# Designing an antibody against a DUF6457 domain-containing protein from Demequina

Target sequence: MTEPATLDDWTAAVEAALGLAPGTVDTDAVLDLVREVAHGVMRPAGPIAAYLVGYAAGAARTDPHDGILAVEELVNGWESP

Starting antibody Fv, with heavy (HC) and light (LC) chains each numbered sequentially: VH: QVQLQQSGAELVRPGTSVKVSCKASGYNFKYLTIQWIKQRPGQGLEWIGVIYPKFDKIDYNANFKGKATLTADKSSSIVYMQLSSLTSDDSAVYFCARIDVALGYAFAYWGQGTTLTVSS VL: DVVMTQTPLSLPVSLGDQASISCSSSQSVLNGLGINQLHWYLQKPGQSPKLLIYKASDRFSGVPDRFSGSGSGTYFTLKISRVEAEDLGVYFCSQSLFRPYTFGGGTKLEIK

The predicted pose of the binder on its target:
């Protein structure tokens, strides 16, 4: 009998499949980012913002938390209808 | 206007510790990150590390692990750097600064600096 | 660590002269998006450094157009077309592609 896979199990499997070190993603920070973007802009913008943050951090060899904070600050100044 | 205000100059004895503060104003604390940089005459500028208070995350230059400890008081928007086991090599001006991601991670905003003098 | 090397260490000038400062890096600072994570700062006496040029060639807000940056990869130049008294001080380059972030040793722009 197997236990249901956790989000941590899934995340670790994706990290391994992509050749990333264990713990590459800060899951809580990314989920918070997606929640803030979805609320402050619109739901589909959340996954797009997460993708762009990851892409920018990889290309610039920077900590993704810098991009997360920059996008969250942008959301804070964004005018919602 | 974004401003980083640092605590005043310190004169301390070798072997002691000191705590330097950096208070941010003019922007939302939620997005606070603070970089620390050491400047000695003739030694140039050295990056010490960065603190992300929202994430309780700190990254140190390996040369400053064990020397510098970064902490934050989230309620007051103040970040601290403690320097331990002080020697004359720690005598320097210490800056807090903030990077700007859109500017290619340049140090866009700097505090005024805190002069530390370690003497017997 | 990426070593940033500036030349010259001291640059004496007369007001109105052109000045040129070089910065080289021990590794390319061109990122995967084709952007050079190379920046220039001016530190006037008794002050903190202030950003002048970011991404090798872009002027920061309020920086006069007599300042220009150029270069890519491992070699970069900052030029001042007509030096004014307010331009005197120590110039630093820095890279932000590799942690620890590192700075050049500085170039002092001073009156002859």
């Amino acid at each position: 009998m197997t236990e249901p896979a956790t989000l941590d199990d899934w995340t670790a499997a994706v990290e391994a499949a992509l050749g990333l070190a264990p713990g590459t993603v800060d899951t809580d920070a990314v989920l918070d980012l997606v929640r803030e973007v979805a609320h402050g802009v619109m739901r589909p913008a959340g996954p797009i913002a997460a993708y762009l943050v990851g892409y920018a951090a990889g290309a610039a060899r920077t900590d993704p938390h810098d991009g997360i904070l920059a996008v969250e600050e942008l959301v804070n100044g964004w005018e919602s209808p | 206007q974004v401003q980083l205000q640092q605590s005043g100059a310190e004169l301390v004895r070798p072997g002691t510790s000191v705590k330097v503060s950096c208070k941010a104003s003019g922007y939302n604390f939620k997005y606070l990150t603070i970089q620390w940089i050491k400047q000695r005459p003739g030694q140039g500028l050295e990056w010490i590390g960065v603190i992300y208070p929202k994430f309780d995350k700190i990254d140190y230059n390996a040369n400053f692990k064990g020397k510098a400890t970064l902490t934050a008081d989230k309620s007051s928007s103040i970040v601290y750097m403690q320097l331990s086991s002080l020697t004359s090599d720690d005598s320097a001006v210490y800056f807090c600064a903030r990077i700007d991601v859109a500017l290619g991670y340049a140090f866009a905003y700097w505090g005024q600096g805190t002069t530390l003098t370690v003497s017997s | 660590d990426v070593v940033m090397t500036q030349t010259p260490l001291s640059l004496p000038v007369s007001l109105g002269d052109q000045a040129s400062i070089s910065c080289s890096s021990s590794q390319s600072v061109l990122n995967g998006l084709g952007i050079n994570q190379l920046h220039w700062y001016l530190q006037k006496p008794g002050q903190s450094p202030k950003l002048l040029i970011y991404k090798a060639s872009d002027r920061f807000s309020g920086v006069p157009d007599r300042f220009s940056g150029s270069g890519s990869g491992t070699y970069f130049t900052l030029k001042i077309s007509r030096v004014e008294a307010e331009d005197l001080g120590v110039y630093f380059c820095s890279q932000s592609l590799f942690r620890p972030y590192t700075f050049g040793g500085g170039t002092k722009l001073e009156i002859k």

All structures and binding effects described here come from computation, not from measurement.

## Round 1

What does HC K57H do in CDR-H2? Predicted binding is essentially unchanged. HC Lys57 forms a salt bridge with target Asp63 and rests against target His65. Histidine keeps the packing and substitutes a hydrogen bond, while LC Arg99 gains a salt bridge to Asp63, so a full charge here seems dispensable. The parent sequence, the best design so far, keeps lysine.

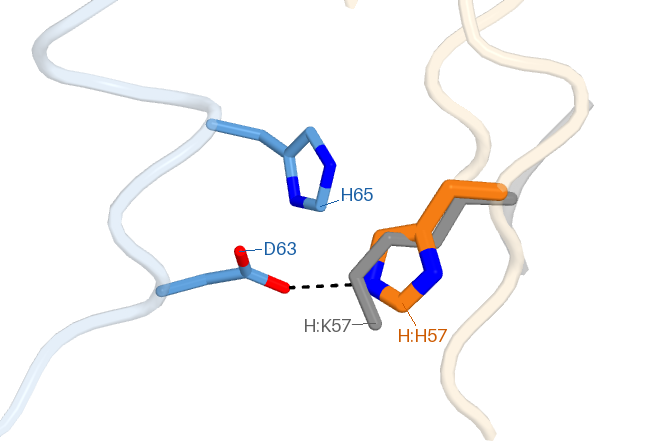
HC K57H beside target Asp63 and His65, with the old side chain gray, the new one orange and target residues blue. These views use one predicted model apiece and draw its polar contacts as dashes; the text goes by what most predictions agree on, which may be fewer bonds.

## Round 2

How does HC Y52N fare in the same loop? It is expected to reduce affinity. HC Tyr52 lies against target Asp63, His65 and Asp66, and hydrogen-bonds to Asp66. The shorter asparagine reaches only target Leu69, and salt bridges from HC Lys30 and Lys54 to target Glu36, and from Lys54 to target Asp32, also disappear. Tyrosine stays.

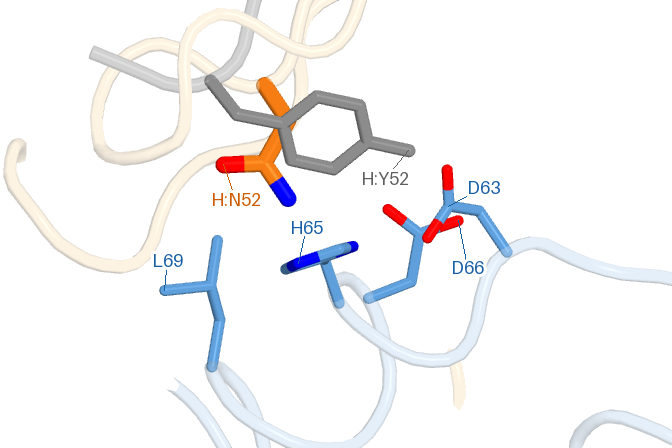
HC Y52N with target Asp63, His65, Asp66 and Leu69.

## Round 3

What happens with LC N31D/Q37A/F60E? The combination is predicted to be tolerated but brings no gain, so it is not kept. In CDR-L1, Asp31 touches target Ala60 as asparagine did, whereas Ala37 gives up glutamine's contact with it. LC position 60, in CDR-L2, has no steady target contact either way. HC Tyr52 and Tyr105 lose some packing, apparently at little net cost.

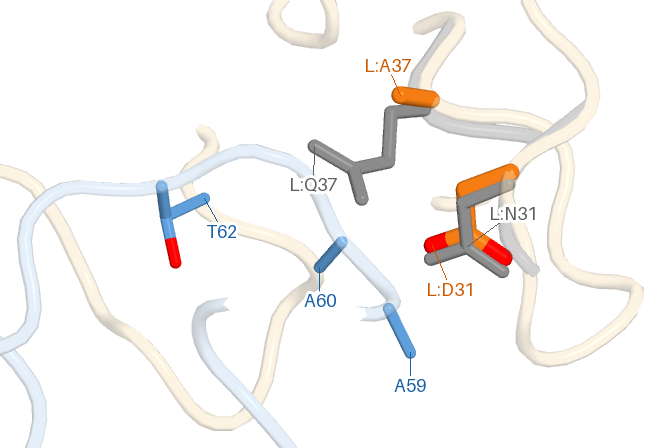
LC N31D and Q37A near target Ala59, Ala60 and Thr62.

## Round 4

What is the effect of HC F55L in CDR-H2? The variant is predicted to bind much more weakly. HC Phe55 spans Ala29, His65 and Leu69 on the target's helices, while leucine retains only His65. HC Tyr52 also slips off target Asp63. This largely nonpolar patch seems to need the ring's breadth as well as its hydrophobicity, and phenylalanine remains.

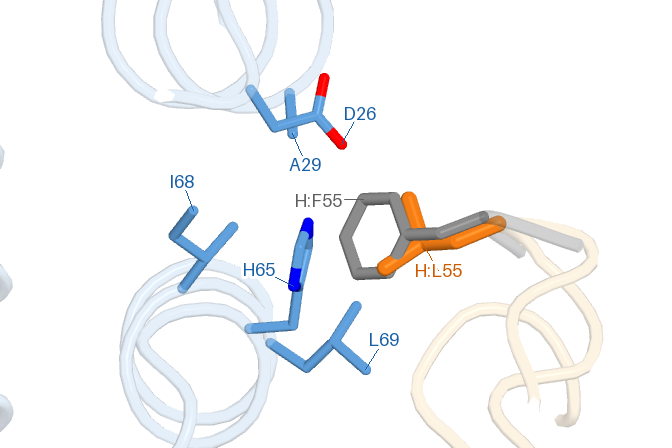
HC F55L with target Asp26, Ala29, His65, Ile68 and Leu69.

## Round 5

What about HC Y52G? Predicted binding is sharply reduced, and the mutation is dropped. Glycine has none of tyrosine's contacts with target Asp63, His65 and Asp66. Together with the asparagine result, this suggests that the site benefits from a large side chain that both packs and donates a hydrogen bond.

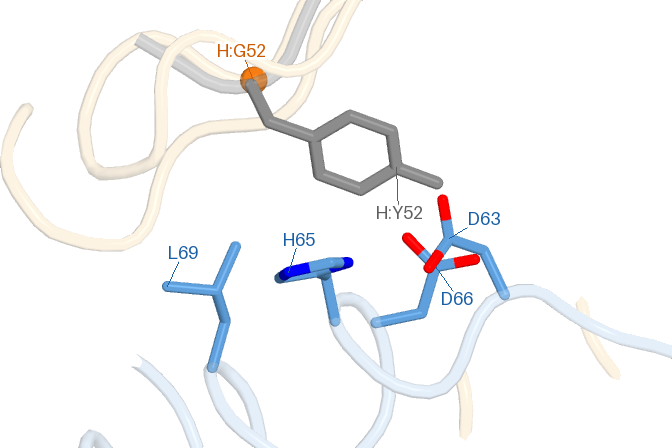
HC Y52G with target Asp63, His65, Asp66 and Leu69.

## Round 6

How does LC L97Y fare in CDR-L3? It is expected to enhance affinity and enters the parent sequence. Both side chains touch target Ala60 and Arg61, but a flat ring may fit better against arginine. LC Gln37 also gains a hydrogen bond to the Ala60 backbone, although HC Tyr105 loses contact with target Asp66.

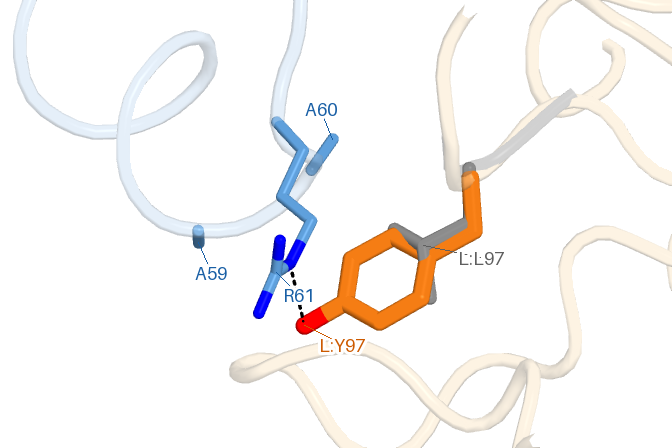
LC L97Y with target Ala59, Ala60 and Arg61.

## Round 7

What does LC F98I do next door? It is predicted to be damaging, so phenylalanine stays. LC Phe98 packs against target Arg61, which isoleucine only grazes. LC Gln37 loses its hold on target Ala60, while HC Tyr105 regains target Asp66. Arginine's flat, charged end often pairs well with aromatic rings, which may explain the preference.

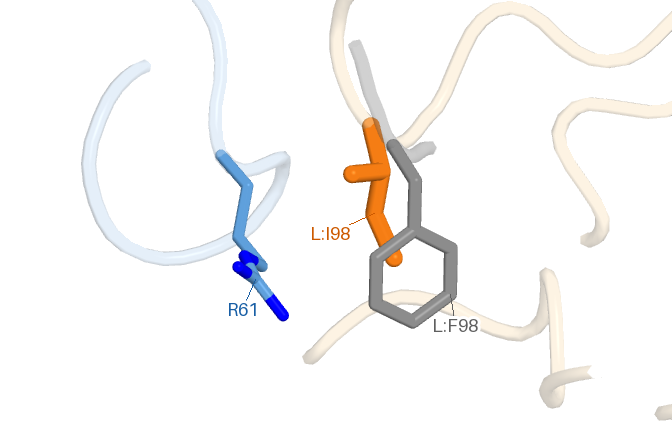
LC F98I beside target Arg61.

## Round 8

What follows from LC Y97F? Predicted binding is about the same. Phenylalanine preserves the packing on target Ala60 and Arg61 and shows a backbone hydrogen bond to Arg61. The ring therefore seems to matter more than the hydroxyl. With no clear gain, the parent sequence keeps tyrosine.

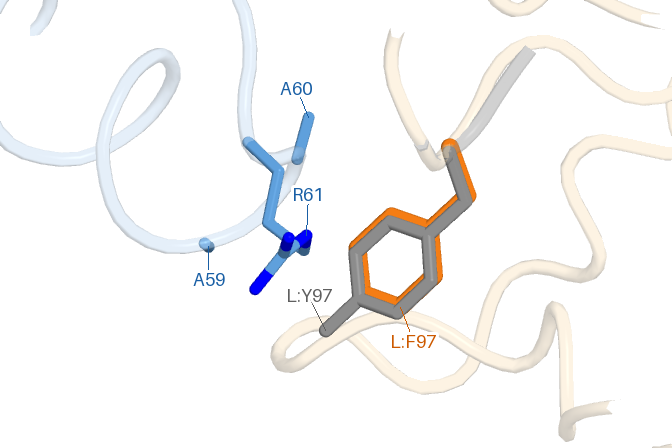
LC Y97F with target Ala59, Ala60 and Arg61.

## Round 9

What is the effect of HC Y27R in CDR-H1? The mutation is predicted to be tolerated, without benefit, and is not retained. HC Tyr27 packs against and hydrogen-bonds to target Glu73, and arginine replaces this with a salt bridge. The new charge pairing appears only to offset what is lost.

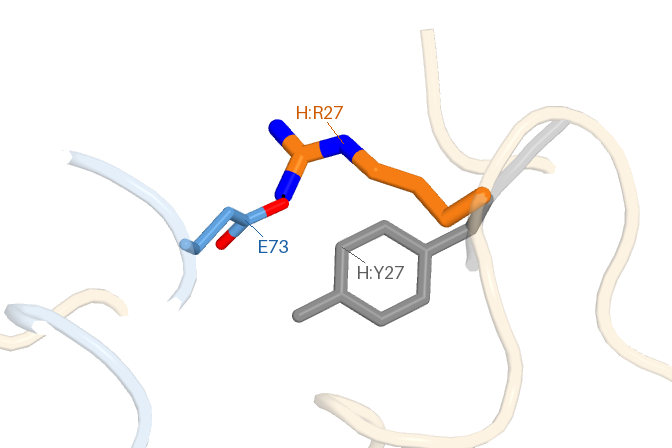
HC Y27R beside target Glu73.

## Round 10

How does HC Y52R/Y105N fare together with LC Y97M? This variant is predicted to bind more weakly and is set aside. HC Arg52 forms salt bridges with target Asp63 and Asp66 but loses target His65. In CDR-H3, HC Asn105 trades tyrosine's contacts with target Ala60 and Thr62 for a hydrogen bond to the target's Arg61 backbone. LC Met97 keeps Arg61 but not Ala60. Lost aromatic packing may outweigh the new polar contacts, though no single mutation can be blamed.

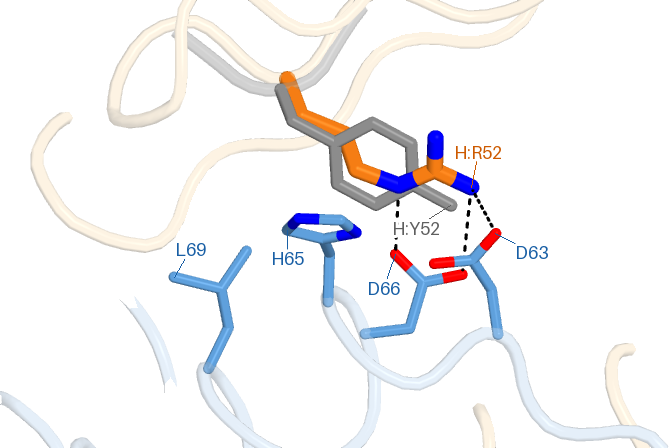
HC Y52R with target Asp63, His65, Asp66 and Leu69.

## Round 11

What happens with HC Y27R/L32N/K57A? Predicted binding is reduced, and the parent sequence stands. This time HC Arg27 makes no steady contact with target Glu73. HC Asn32, in CDR-H1, loses leucine's faint contact with target Leu69. HC Ala57 cannot pair with target Asp63 and only brushes target His65. Since Y27R alone is neutral, the other mutations or the combination probably account for the decline.

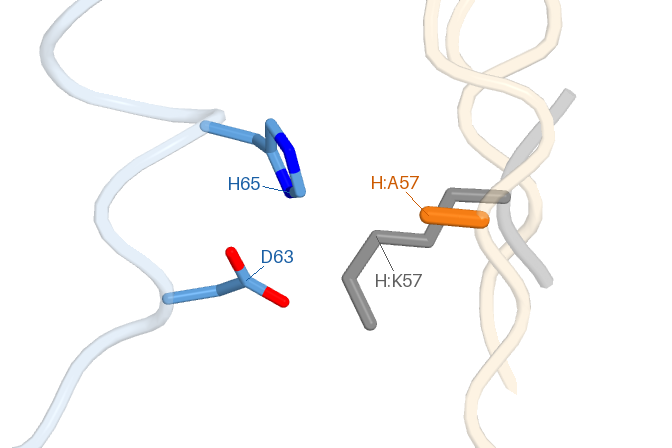
HC K57A with target Asp63 and His65.

## Round 12

What does HC T33A/Y105H do alongside LC F60L? The set is predicted to be advantageous and becomes part of the parent sequence. HC His105 leaves target Ala60, still packs on target Thr62, and moves its hydrogen bond from Thr62 to target Asp66. HC Ala33, in CDR-H1, is as marginal a contact as threonine, and LC Leu60 has no steady contact.

Nearby, HC Tyr52 shifts from target Asp63 to Leu69, HC Phe55 adds target Ile68, and LC Arg99 loses its salt bridge to Asp66. Closer nonpolar packing may help, but the credit belongs to the whole set.

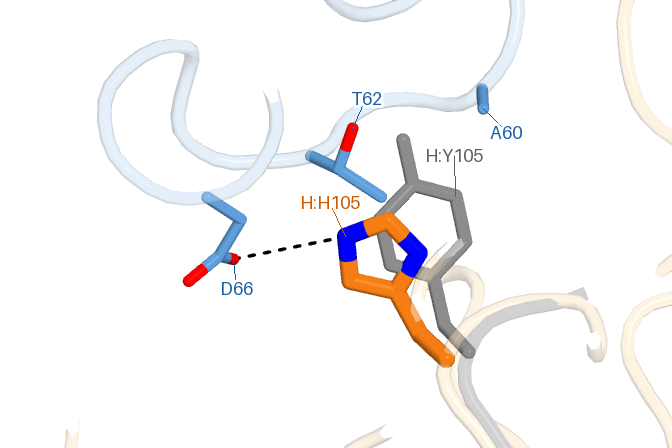
HC Y105H with target Ala60, Thr62 and Asp66.

## Round 13

What about HC Y27W? It is expected to enhance affinity and is carried forward. In this parent sequence, tyrosine only skims target Glu73, and tryptophan does the same. HC Lys54 gains packing on target Leu69, but the contacts do not clearly explain the improvement.

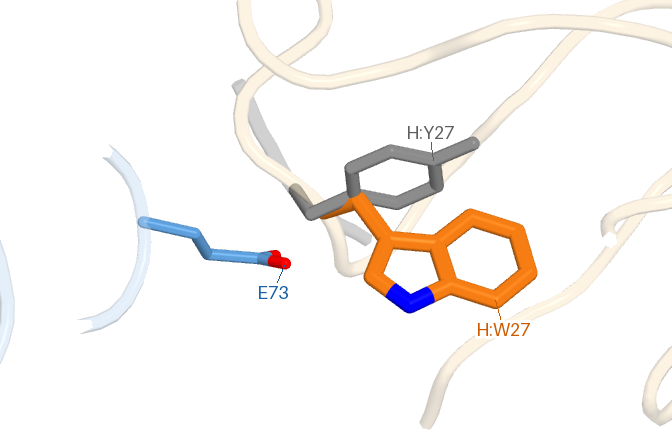
HC Y27W beside target Glu73.

## Round 14

What comes of HC F55R with LC F98L/Y101R? The combination is predicted to be severely damaging and is discarded. HC Arg55 keeps target Ala29 and forms salt bridges with target Asp32 and Glu72, but abandons target His65, Ile68 and Leu69. LC Leu98 hardly reaches target Arg61, and LC Arg101, in CDR-L3, loses tyrosine's slight contact with target Asp66. HC His105 also loses its hydrogen bond to Asp66. The individual effects cannot be separated, but the result agrees with the earlier losses of either phenylalanine.

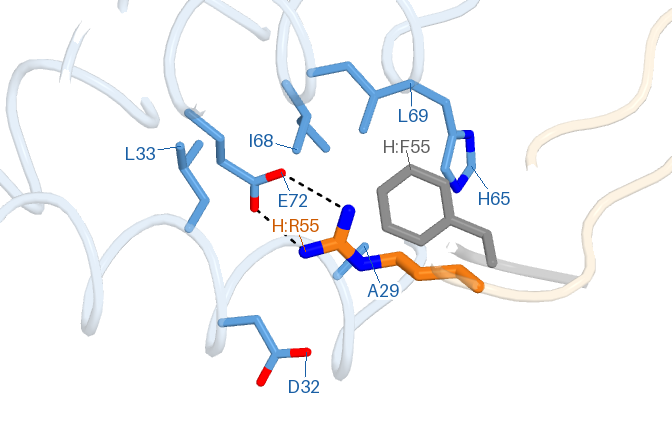
HC F55R with target Ala29, Asp32, His65, Ile68, Leu69 and Glu72.

## Round 15

How does LC L33Q fare in CDR-L1? Predicted binding is little changed, so leucine stays. Glutamine packs against target Tyr55 and Ala59 just as leucine does, and LC Asn31 gains contact with Ala59. This spot seems to accept either a polar or a nonpolar side chain of similar size.

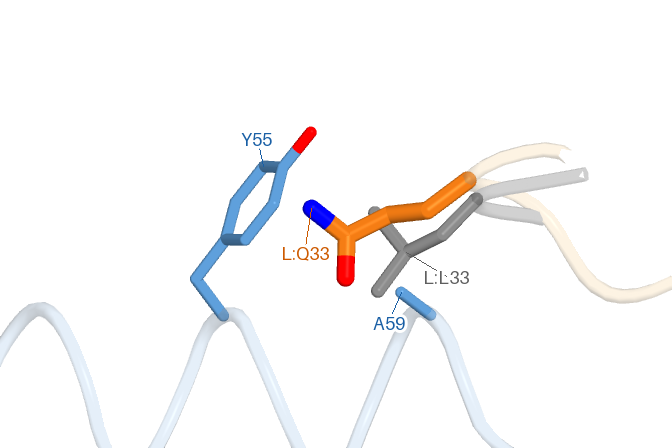
LC L33Q with target Tyr55 and Ala59.

## Round 16

What does LC Y97L do in the current parent sequence? It is expected to reduce affinity, and tyrosine is retained. Leucine still touches target Arg61 but loses the backbone hydrogen bond to it and the packing on target Ala60. LC Gln37 lets go of Ala60 too. LC Arg99 gains salt bridges with target Asp63 and Asp66, which apparently do not make up for the ring.

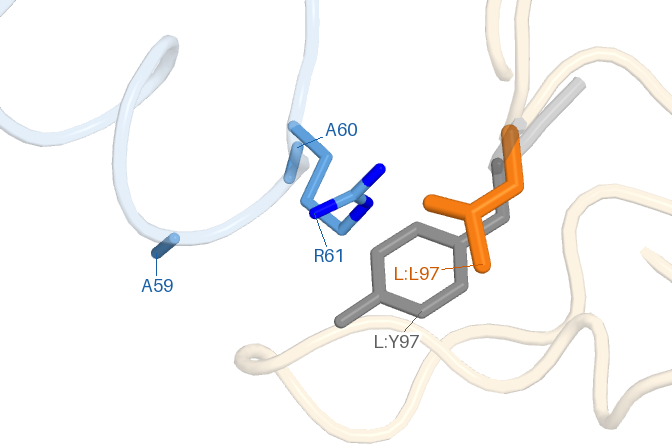
LC Y97L with target Ala59, Ala60 and Arg61.

## Round 17

What is the effect of LC Q37L? The variant is predicted to bind more weakly, so glutamine stays. LC Gln37 packs on target Ala60 and hydrogen-bonds to its backbone, whereas leucine lacks the polar group and scarcely touches it. Alanine was tolerated here within the round 3 combination, before this bond appeared, so glutamine's value may depend on the ring at LC position 97.

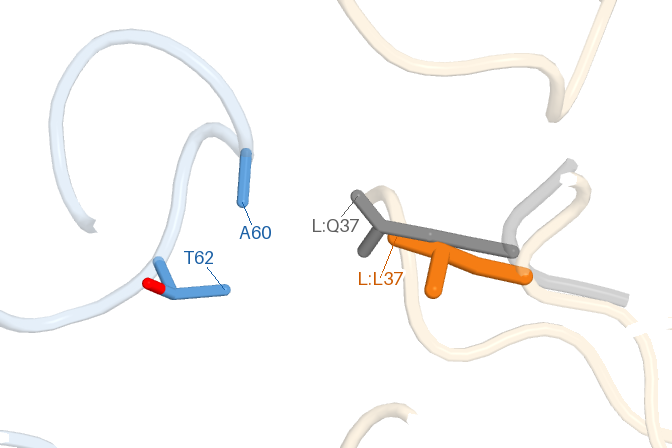
LC Q37L with target Ala60 and Thr62.

## The best design and what the target wants

The best design carries HC Y27W/T33A/Y105H and LC F60L/L97Y. It has a confidently modelled interface and is predicted to bind much more tightly than the starting antibody.

Final sequence: VH: QVQLQQSGAELVRPGTSVKVSCKASGWNFKYLAIQWIKQRPGQGLEWIGVIYPKFDKIDYNANFKGKATLTADKSSSIVYMQLSSLTSDDSAVYFCARIDVALGHAFAYWGQGTTLTVSS VL: DVVMTQTPLSLPVSLGDQASISCSSSQSVLNGLGINQLHWYLQKPGQSPKLLIYKASDRLSGVPDRFSGSGSGTYFTLKISRVEAEDLGVYFCSQSYFRPYTFGGGTKLEIK

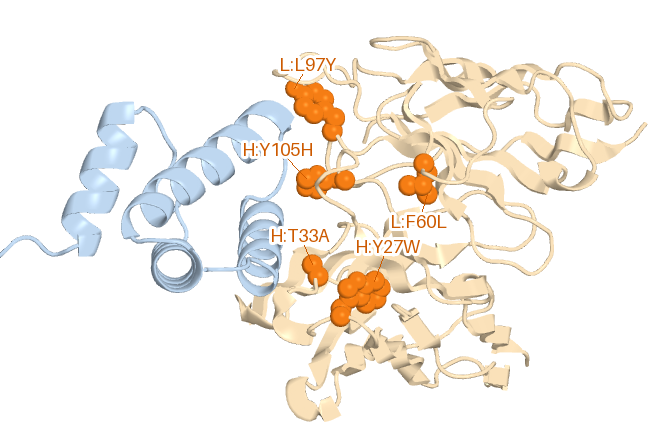
The final complex, with the target pale blue, the antibody pale orange and side chains that differ from the start as orange spheres.

The predictions favor an interface built on aromatic rings. HC Phe55 covers target Ala29, His65, Ile68 and Leu69, and HC Tyr52 packs beside it while hydrogen-bonding to target Asp66. Around target Ala60 and Arg61, they favor tyrosine or phenylalanine at LC 97, phenylalanine at LC 98, and glutamine at LC 37 to reach the target's backbone. Tryptophan is preferred at HC 27 for unclear reasons, and histidine at HC 105 is supported only as part of a set.

HC Lys54, Lys57 and Arg98 complement the target's acidic residues in the model, although histidine also serves at HC 57 and only that position is probed. LC 33 accepts leucine or glutamine. The predictions argue against shrinking the central rings, making them aliphatic, or giving up their packing for extra salt bridges, which repeatedly appear in designs expected to bind more weakly.